The target was a bacterial putative Fis-like DNA-binding protein.

Target sequence: MDTIELEPVKTNYNPNPAMSDPIQNQTLRECVHRALQNYFAQLEGHPPANVYEMVLAEIEVPLLQVVLKYTKGNQSKAAILLGLSRGTLRKKIKLYNIDQY

Starting nanobody, numbered sequentially along the chain: EVQLLESGGGLVQPGGSLRLSCAASGRTSGILAMGWFRQAPGKGREFVATINLAYGTAYYGDSVKGRFTISRDNSKNTAYLQMNSLRAEDTAVYYCAAADSVFLMLALSSEIKYWGQGTQVTVSS

Predicted structure:
């Protein structure tokens, strides 16, 4: 058993509001799929454009935030964990205006 | 924690133009979308336009497409809405909004946390 030493985001997390909700058992793939189904259902005539950029940002931002939190802001370690160069990681942090430690 | 200061509204004749500005201040890190909604008397809030602050991609409601242009200046944390060819039906209070996601602006507007005070735009002859 490999233990992941992921520190939770420092927010007022309340686990009880939706613990009976089956969403807790969904895979990342299933969550993304449902979110996109809801997005397209709610557009109501807006032509979808640049959906790839939108979806990538929705995935990349929390990925970067979680990994940077895990490495306590160490970008060298974060880049290694992400499989990115340090330059690429720095560019994405700037692109998405992500908080630094 | 984010404050939005709007300006640029007013009274204009049909066919005229106005430019709205929305300047974000406070802790703006993580804000990736800015845009406008409007509310005419007796009607619900309607999406007008939003811009992806990272890529500069703009999105427009059908009623304003081709007449309105949204832009941004990230160095000033400011979005602009250029409103051309104004019509009487454009009369409304225009609200700037900011979010961490374009998805909130396009589909989940009830979850948007940051709103400006509203700017009256009146198109009347």
């Amino acid at each position: 058993m490999d233990t992941i030493e992921l520190e939770p985001v420092k927010t007022n997390y309340n686990p009880n509001p939706a613990m009976s909700d089956p969403i807790q058992n969904q895979t990342l793939r299933e969550c993304v799929h449902r979110a996109l189904q809801n997005y397209f259902a709610q557009l109501e005539g807006h032509p979808p454009a640049n959906v790839y950029e939108m979806v990538l940002a929705e995935i990349e931002v929390p990925l970067l935030q979680v990994v940077l939190k895990y490495t306590k802001g160490n970008q060298s370690k974060a880049a290694i964990l992400l499989g990115l160069s340090r330059g690429t990681l720095r560019k994405k942090i700037k692109l998405y205006n992500i908080d630094q430690y | 924690e984010v404050q939005l200061l709007e300006s640029g509204g007013g009274l204009v004749q049909p066919g005229g133009s106005l430019r709205l500005s929305c300047a974000a201040s406070g802790r703006t890190s993580g804000i990736l979308a800015m845009g406008w909604f409007r509310q005419a008397p007796g009607k619900g809030r309607e999406f007008v336009a939003t811009i992806n602050l990272a890529y500069g991609t703009a999105y427009y409601g059908d009623s304003v497409k081709g007449r309105f242009t949204i832009s941004r200046d990230n160095s000033k944390n400011t979005a602009y809405l250029q409103m051309n060819s104004l019509r009487a039906e454009d009369t409304a209070v225009y609200y700037c909004a900011a979010a961490d996601s374009v998805f909130l602006m396009l589909a989940l507007s009830s979850e948007i946390k940051y709103w400006g005070q509203g700017t009256q735009v009146t198109v009347s002859s």

All structures and binding effects here were computed rather than measured, and may be mistaken.

The first mutant was A54L/Y55K/F103L/L108M. In the binder's CDR2, Ala54 and Tyr55 lay against target Leu95, and Tyr55 also met Glu53 and hydrogen-bonded to Tyr96. In CDR3, Phe103 sat among target Leu36, Tyr39, Met54, Val55 and Glu58, while Leu108 grazed Gln42. Predicted affinity fell sharply, and the starting sequence remained the working design. The mutant could not be placed reliably on the target. Losing two well-packed aromatic rings was a plausible cause, though the four effects could not be separated.

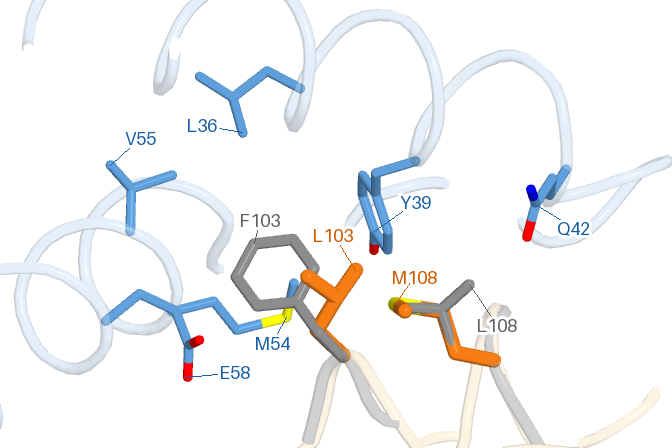
F103L and L108M on the earlier pose, with old side chains gray, new ones orange, and target Leu36, Tyr39, Gln42, Met54, Val55 and Glu58 blue. Here and below, any dashes link polar atoms that lie close in one sampled model; the text goes by what most predictions agree on, which may be fewer bonds.

S101A removed the CDR3 hydroxyl that hydrogen-bonded to target Glu58. The calculation disfavored it and gave no dependable binding mode. Since alanine differs from serine only by that hydroxyl, the bond to the carboxylate probably helped to anchor the loop.

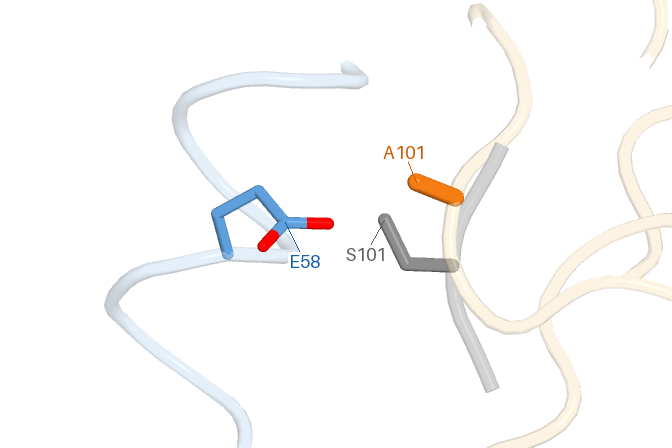
S101A beside target Glu58.

R27N/S29F/S101Y/L106M altered two loops. In CDR1, Arg27 brushed target Asp99 and Ser29 hydrogen-bonded to it; in CDR3, Ser101 bonded to target Glu58 and Leu106 rested on Tyr39 and Met54. The result was a large predicted loss, with no trustworthy model of the complex. Aromatic rings may have been too bulky to replace two small serines facing carboxylates.

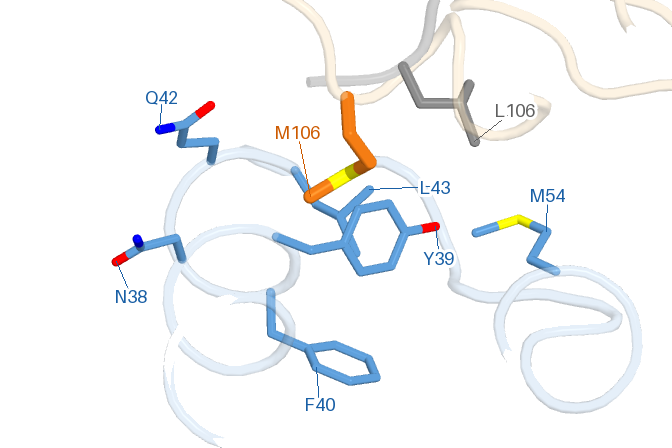
L106M on the earlier pose, near target Tyr39, Gln42, Leu43 and Met54.

L108V shortened a CDR3 side chain that only just reached target Gln42. It was predicted to be harmless, but offered no advantage and was not kept. Valine made no lasting contact, suggesting that this side chain contributed little. Elsewhere, binder Tyr59 gained contact with target Asn50, and binder Asp62 made a main-chain hydrogen bond with target Gly45, without evident benefit.

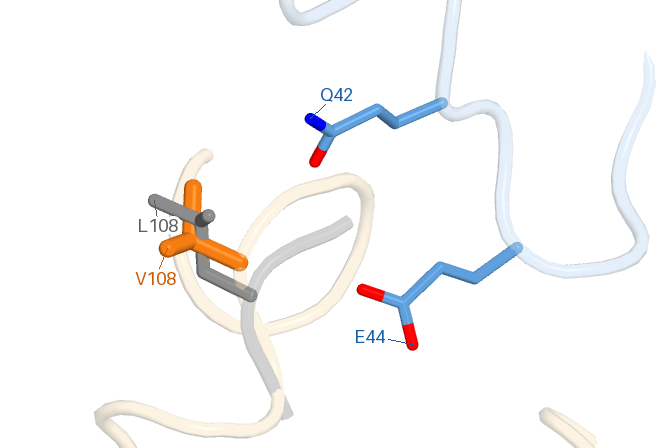
L108V with target Gln42 and Glu44.

Next came T28L/S29T/A54K/T57D. The backbone of binder Thr28 had bonded to target Asn97, and Ser29 to target Asp99. In CDR2, Ala54 had touched target Leu95, while Thr57 met Asn50 and hydrogen-bonded to Glu53. This mutant was predicted to bind far worse, and its position on the target was unresolved. Repulsion between the new aspartate and Glu53 could have contributed, as could a long, charged lysine beside Leu95.

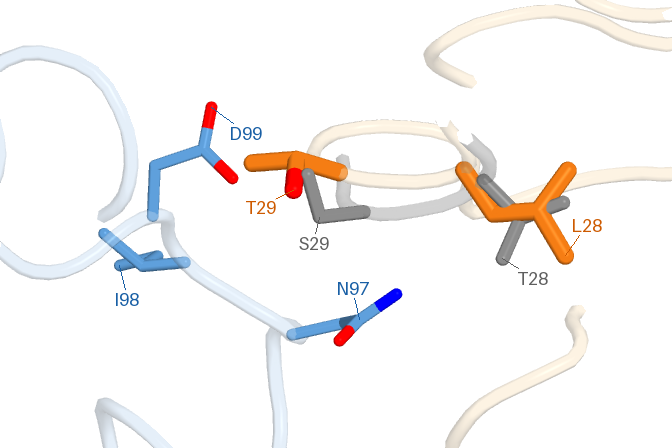
S29T and T28L on the earlier pose, with target Asn97, Ile98 and Asp99.

S29A took away the CDR1 hydroxyl that bonded to target Asp99. Predicted affinity hardly moved, and the working design kept its serine. Alanine still lay against Asp99, so this hydrogen bond appeared dispensable, unlike that of binder Ser101. Two similar-looking bonds from serine to a carboxylate need not carry the same weight.

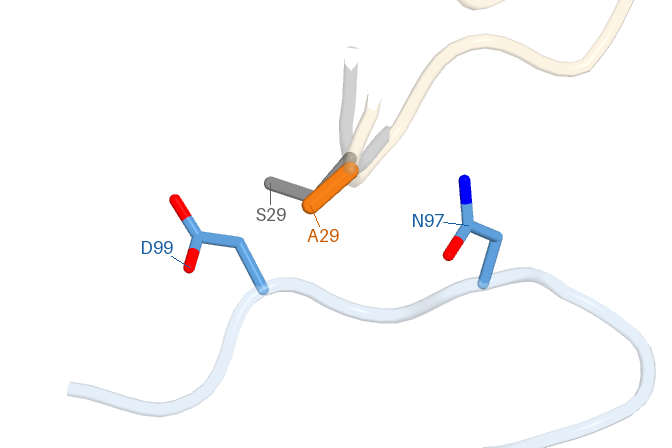
S29A near target Asn97 and Asp99.

S101T added a methyl group to the serine bonded to target Glu58. The mutation was predicted to be harmful, and no convincing complex emerged. A hydroxyl alone was apparently insufficient: threonine's branch may have crowded the loop or turned the hydroxyl away from its partner.

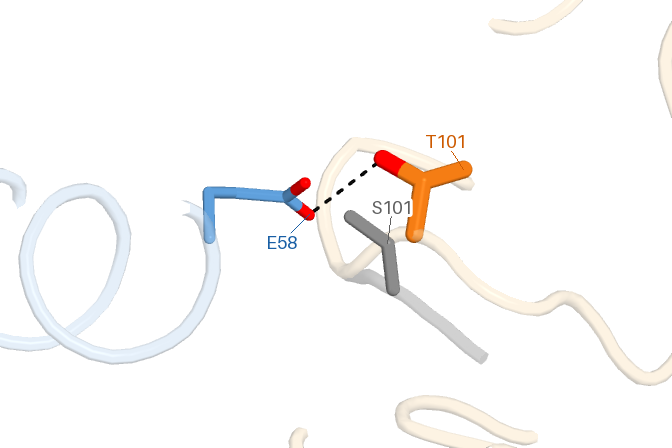
S101T beside target Glu58.

In R27Y/L32Y/Y59I/F103I, the original Arg27 had skimmed target Asp99, and Leu32 had leaned on target Tyr96. Binder Tyr59 had contacted target Ala49 and Met54 and bonded to the Ala49 backbone, while Phe103 occupied the patch around target Tyr39 and Met54. The calculation strongly disfavored the combination and left its placement uncertain. With all three CDRs changed, no single mutation could be blamed.

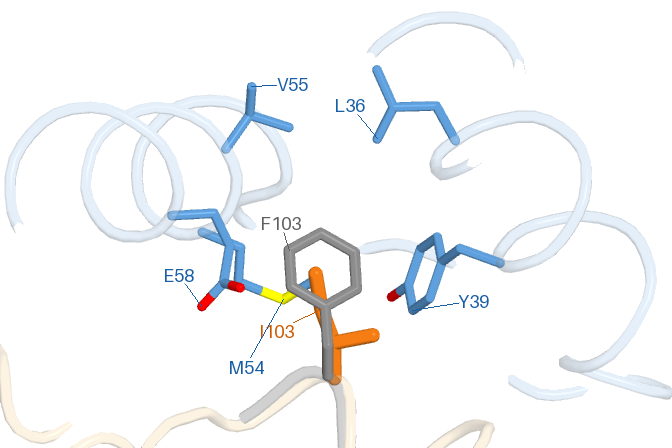
F103I on the earlier pose, among target Leu36, Tyr39, Met54, Val55 and Glu58.

L108H put a polar ring in place of the leucine that grazed target Gln42. It was predicted to bind about as well as the working design and was not adopted. Histidine made only a glancing contact with target Asn38, again suggesting a tolerant position at the rim.

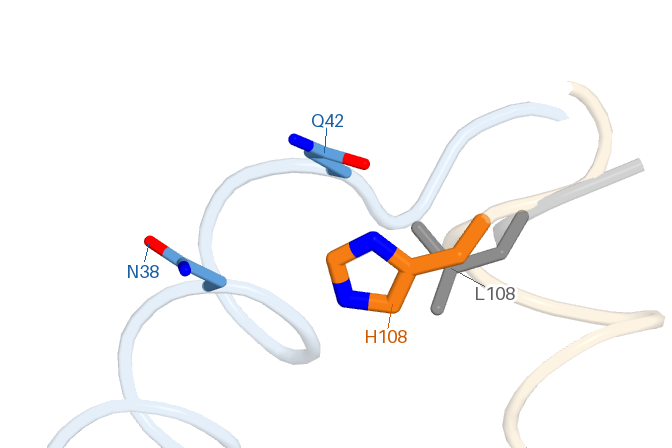
L108H with target Asn38 and Gln42.

A58T enlarged a CDR2 residue that had no persistent contact with the target. The calculation was indifferent, and alanine stayed. Threonine found no partner either, which probably explained the result. Backbone hydrogen bonds appeared from binder Asp62 to target Gly45 and from binder Leu106 to target His46, which the leucine also pressed against, but brought no net predicted gain.

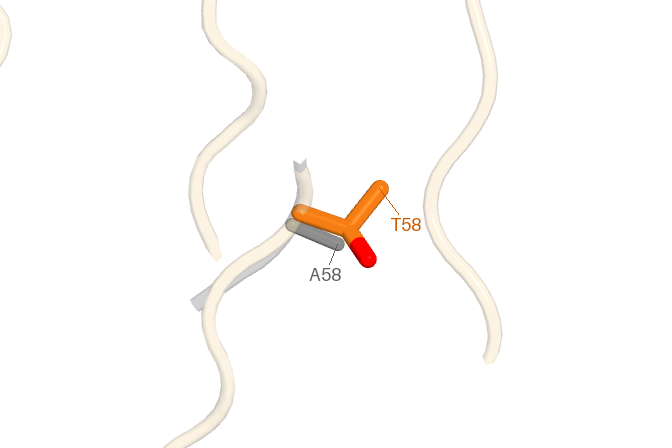
A58T, with no target residue close enough to be drawn.

L32Q/Y59R/L106K/L108N replaced three leucines and a tyrosine with polar or charged residues. Binder Leu32 had touched target Tyr96, and Tyr59 had engaged target Ala49 and Met54. In CDR3, Leu106 had covered target Tyr39 and Met54, with Leu108 at the edge of Gln42. Predicted affinity rose sharply, and this mutant became the working design.

Binder Gln32 now lay against target Val61 and Tyr96 and hydrogen-bonded to the Tyr96 backbone. Arg59 ran along target Pro48 and Ala49 and bonded to Tyr39. Lys106 rested on target Tyr39 and Gln42 and bonded to the latter, while Asn108 lightly touched target Gln42 and Glu44. Elsewhere, binder Tyr55 settled against target Tyr96, and the backbones of binder Ala58 and Asp62 bonded to target Asn50 and His46, respectively. The bonds from binder Thr28 to target Asn97 and from Thr57 to Glu53 were lost. Glutamine, arginine and lysine can pack with their carbon chains while hydrogen-bonding at their tips, which probably suited this mixed surface, but the predicted gain belonged to the four mutations together.

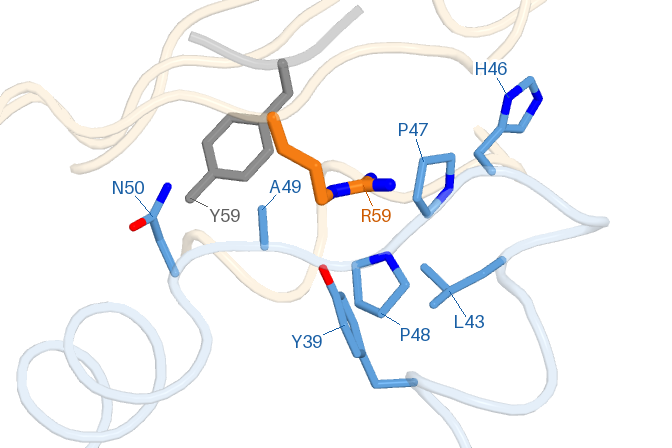
Y59R with target Tyr39, His46, Pro48, Ala49 and Asn50.

S29N/N52T/A58T/F103Y followed on this background. Binder Ser29 had bonded to target Asp99, Asn52 had brushed target Glu53 and Met54, and the Ala58 backbone had bonded to target Asn50. Phe103 had filled its largely nonpolar patch, which now included target Ala35. A large predicted loss resulted. Asn29 touched Asp99 without the hydrogen bond, and neither threonine held a contact. Tyr103 bonded to the Ala35 backbone and, through its own backbone, to target Glu58, but lost Leu36, Met54 and Val55. Binder Tyr55 also lost its bond to target Tyr96, and Asp62 its contact with target Pro47. The added hydroxyl may have pulled the ring off the nonpolar surface, although the other mutations could have mattered as much.

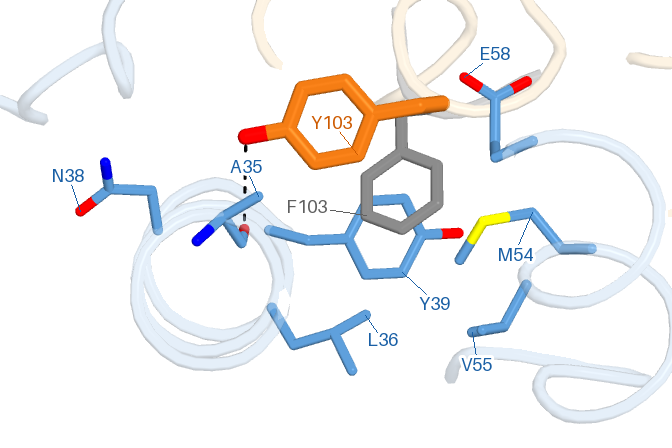
F103Y among target Ala35, Leu36, Tyr39, Met54, Val55 and Glu58.

T28G/Y55N/T57Q/R59S fell mostly in CDR2. Binder Thr28 had only skimmed target Asn97, and Thr57 had rested on target Asn50. Tyr55 had spanned target Glu53, Leu95 and Tyr96, bonding to the last, and Arg59 had engaged target Tyr39, Pro48 and Ala49. The set was predicted to be very harmful, and no reliable arrangement of the two proteins was found. Asparagine and serine were probably too short to stand in for tyrosine and arginine.

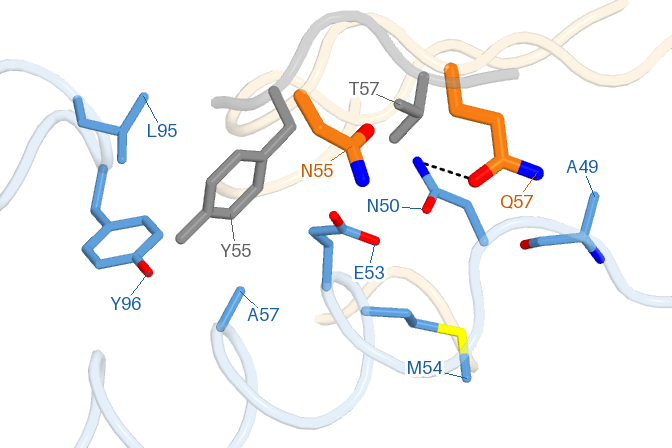
Y55N and T57Q near target Asn50, Glu53, Leu95 and Tyr96.

A107Y placed a large ring where a CDR3 methyl group had nestled against target Leu43 and Glu44. Predicted affinity fell steeply. The tyrosine lay against target Gln42 instead, and distant contacts shifted. Binder Phe47 came off target His46, Tyr55 lost its packing against target Tyr96, and Ala58 lost its bond to target Asn50, although Ser29 gained one to the backbone of target Asn97. The ring seemed not to fit the alanine's space, forcing the whole nanobody to sit differently.

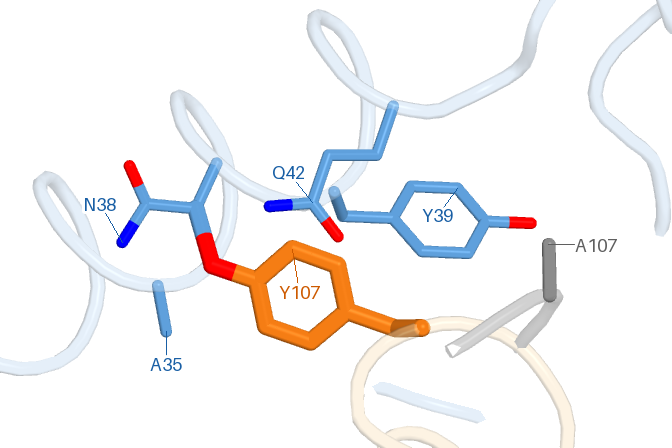
A107Y, with the old binder laid onto the new pose, near target Ala35, Asn38, Tyr39 and Gln42.

F103I was then made alone, replacing the ring that touched target Ala35, Leu36, Tyr39, Met54, Val55 and Glu58. It was favored by the calculation and joined the working design. Isoleucine gave up Leu36 and Val55 but kept the rest, and the backbones of binder Val102 and Ile103 both bonded to Glu58. Binder Arg27 also formed a salt bridge with target Asp99, and Asn108 closed against target Gln42. A smaller, still hydrophobic side chain may have let the loop seat more closely. The same mutation had been part of the strongly disfavored R27Y/L32Y/Y59I/F103I, where its companions or the different background may have hidden its value.

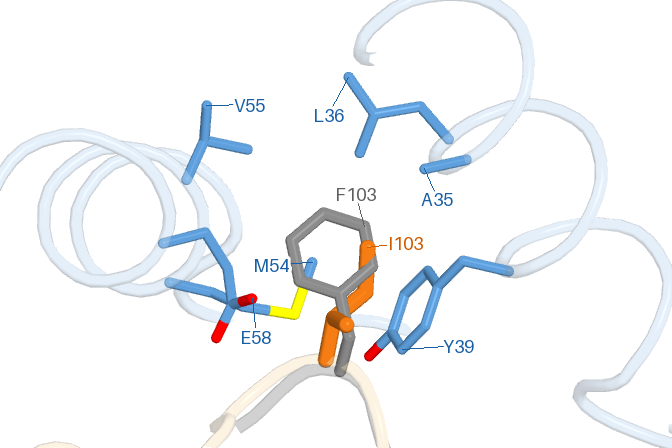
F103I among target Ala35, Leu36, Tyr39, Met54, Val55 and Glu58.

Q32W/R59F/K106I/N108T made four positions more hydrophobic. Binder Gln32 had bonded to the backbone of target Tyr96, and Arg59 to target Tyr39. Lys106 and the Asn108 backbone had both bonded to target Gln42. The mutant was predicted to bind much worse and yielded no credible complex. This fitted the idea that positions 32, 59 and 106 benefited from flexible side chains with polar tips, without showing which mattered most.

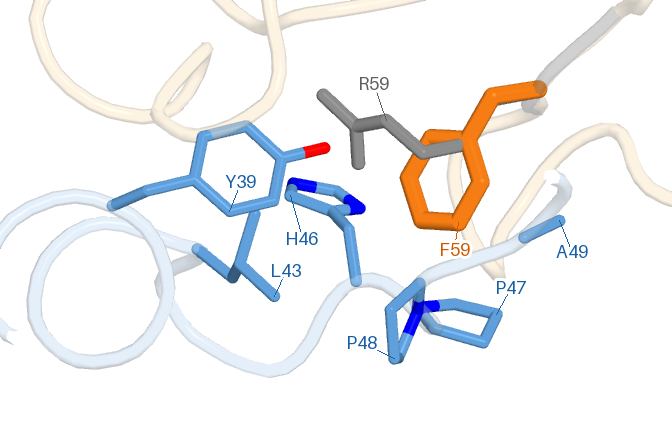
R59F on the earlier pose, with target Tyr39, His46, Pro48 and Ala49.

S101N exchanged the hydroxyl bonded to target Glu58 for a longer amide. It was heavily disfavored by the calculation, and its contacts could not be modelled with confidence. Asparagine can also donate a hydrogen bond, so this result, taken with those for alanine and threonine, suggested that both serine's small size and its hydroxyl mattered.

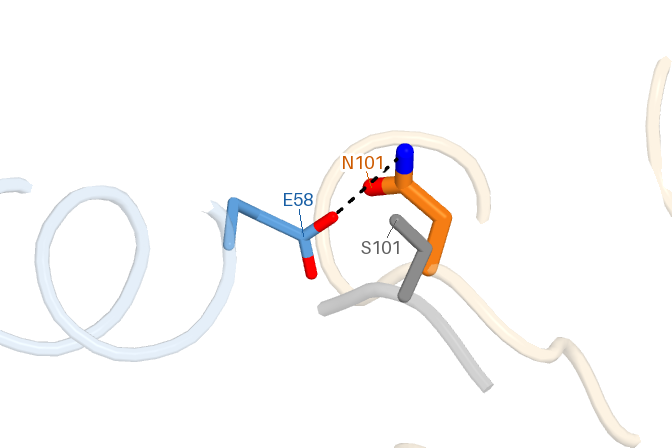
S101N beside target Glu58.

The best design overall was L32Q/Y59R/F103I/L106K/L108N, which was predicted to bind far better than the starting nanobody and had a confidently modelled interface.

Final sequence: EVQLLESGGGLVQPGGSLRLSCAASGRTSGIQAMGWFRQAPGKGREFVATINLAYGTARYGDSVKGRFTISRDNSKNTAYLQMNSLRAEDTAVYYCAAADSVILMKANSSEIKYWGQGTQVTVSS

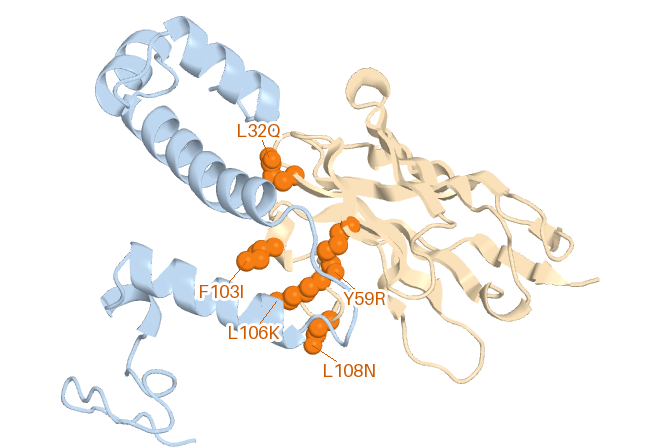
The final complex, with the target pale blue, the binder pale orange and the side chains that differ from the start as orange spheres.

The predictions favored a binder whose CDR3 fitted closely against target Tyr39, Met54 and Glu58. The firmest evidence came from single mutations: serine at binder position 101 to bond with Glu58, isoleucine over phenylalanine at 103 for the nonpolar patch, and alanine over tyrosine at 107, beside target Leu43 and Glu44. Around that core, long polar side chains were favored as a group, with Gln32 reaching the backbone of target Tyr96, Arg59 reaching target Tyr39 and Lys106 reaching target Gln42. Binder Tyr55 supplied aromatic packing and a hydrogen bond around target Leu95 and Tyr96, though it was never mutated alone.

Binder positions 29, 58 and 108 tolerated the single mutations tried in the starting design. The changes to avoid, by these predictions, were replacing Ser101 and putting a bulky ring at 107. On the weaker evidence of combined mutations, they also included tyrosine at 103, loss of the ring at 55, and hydrophobic or short substitutes for the long polar side chains.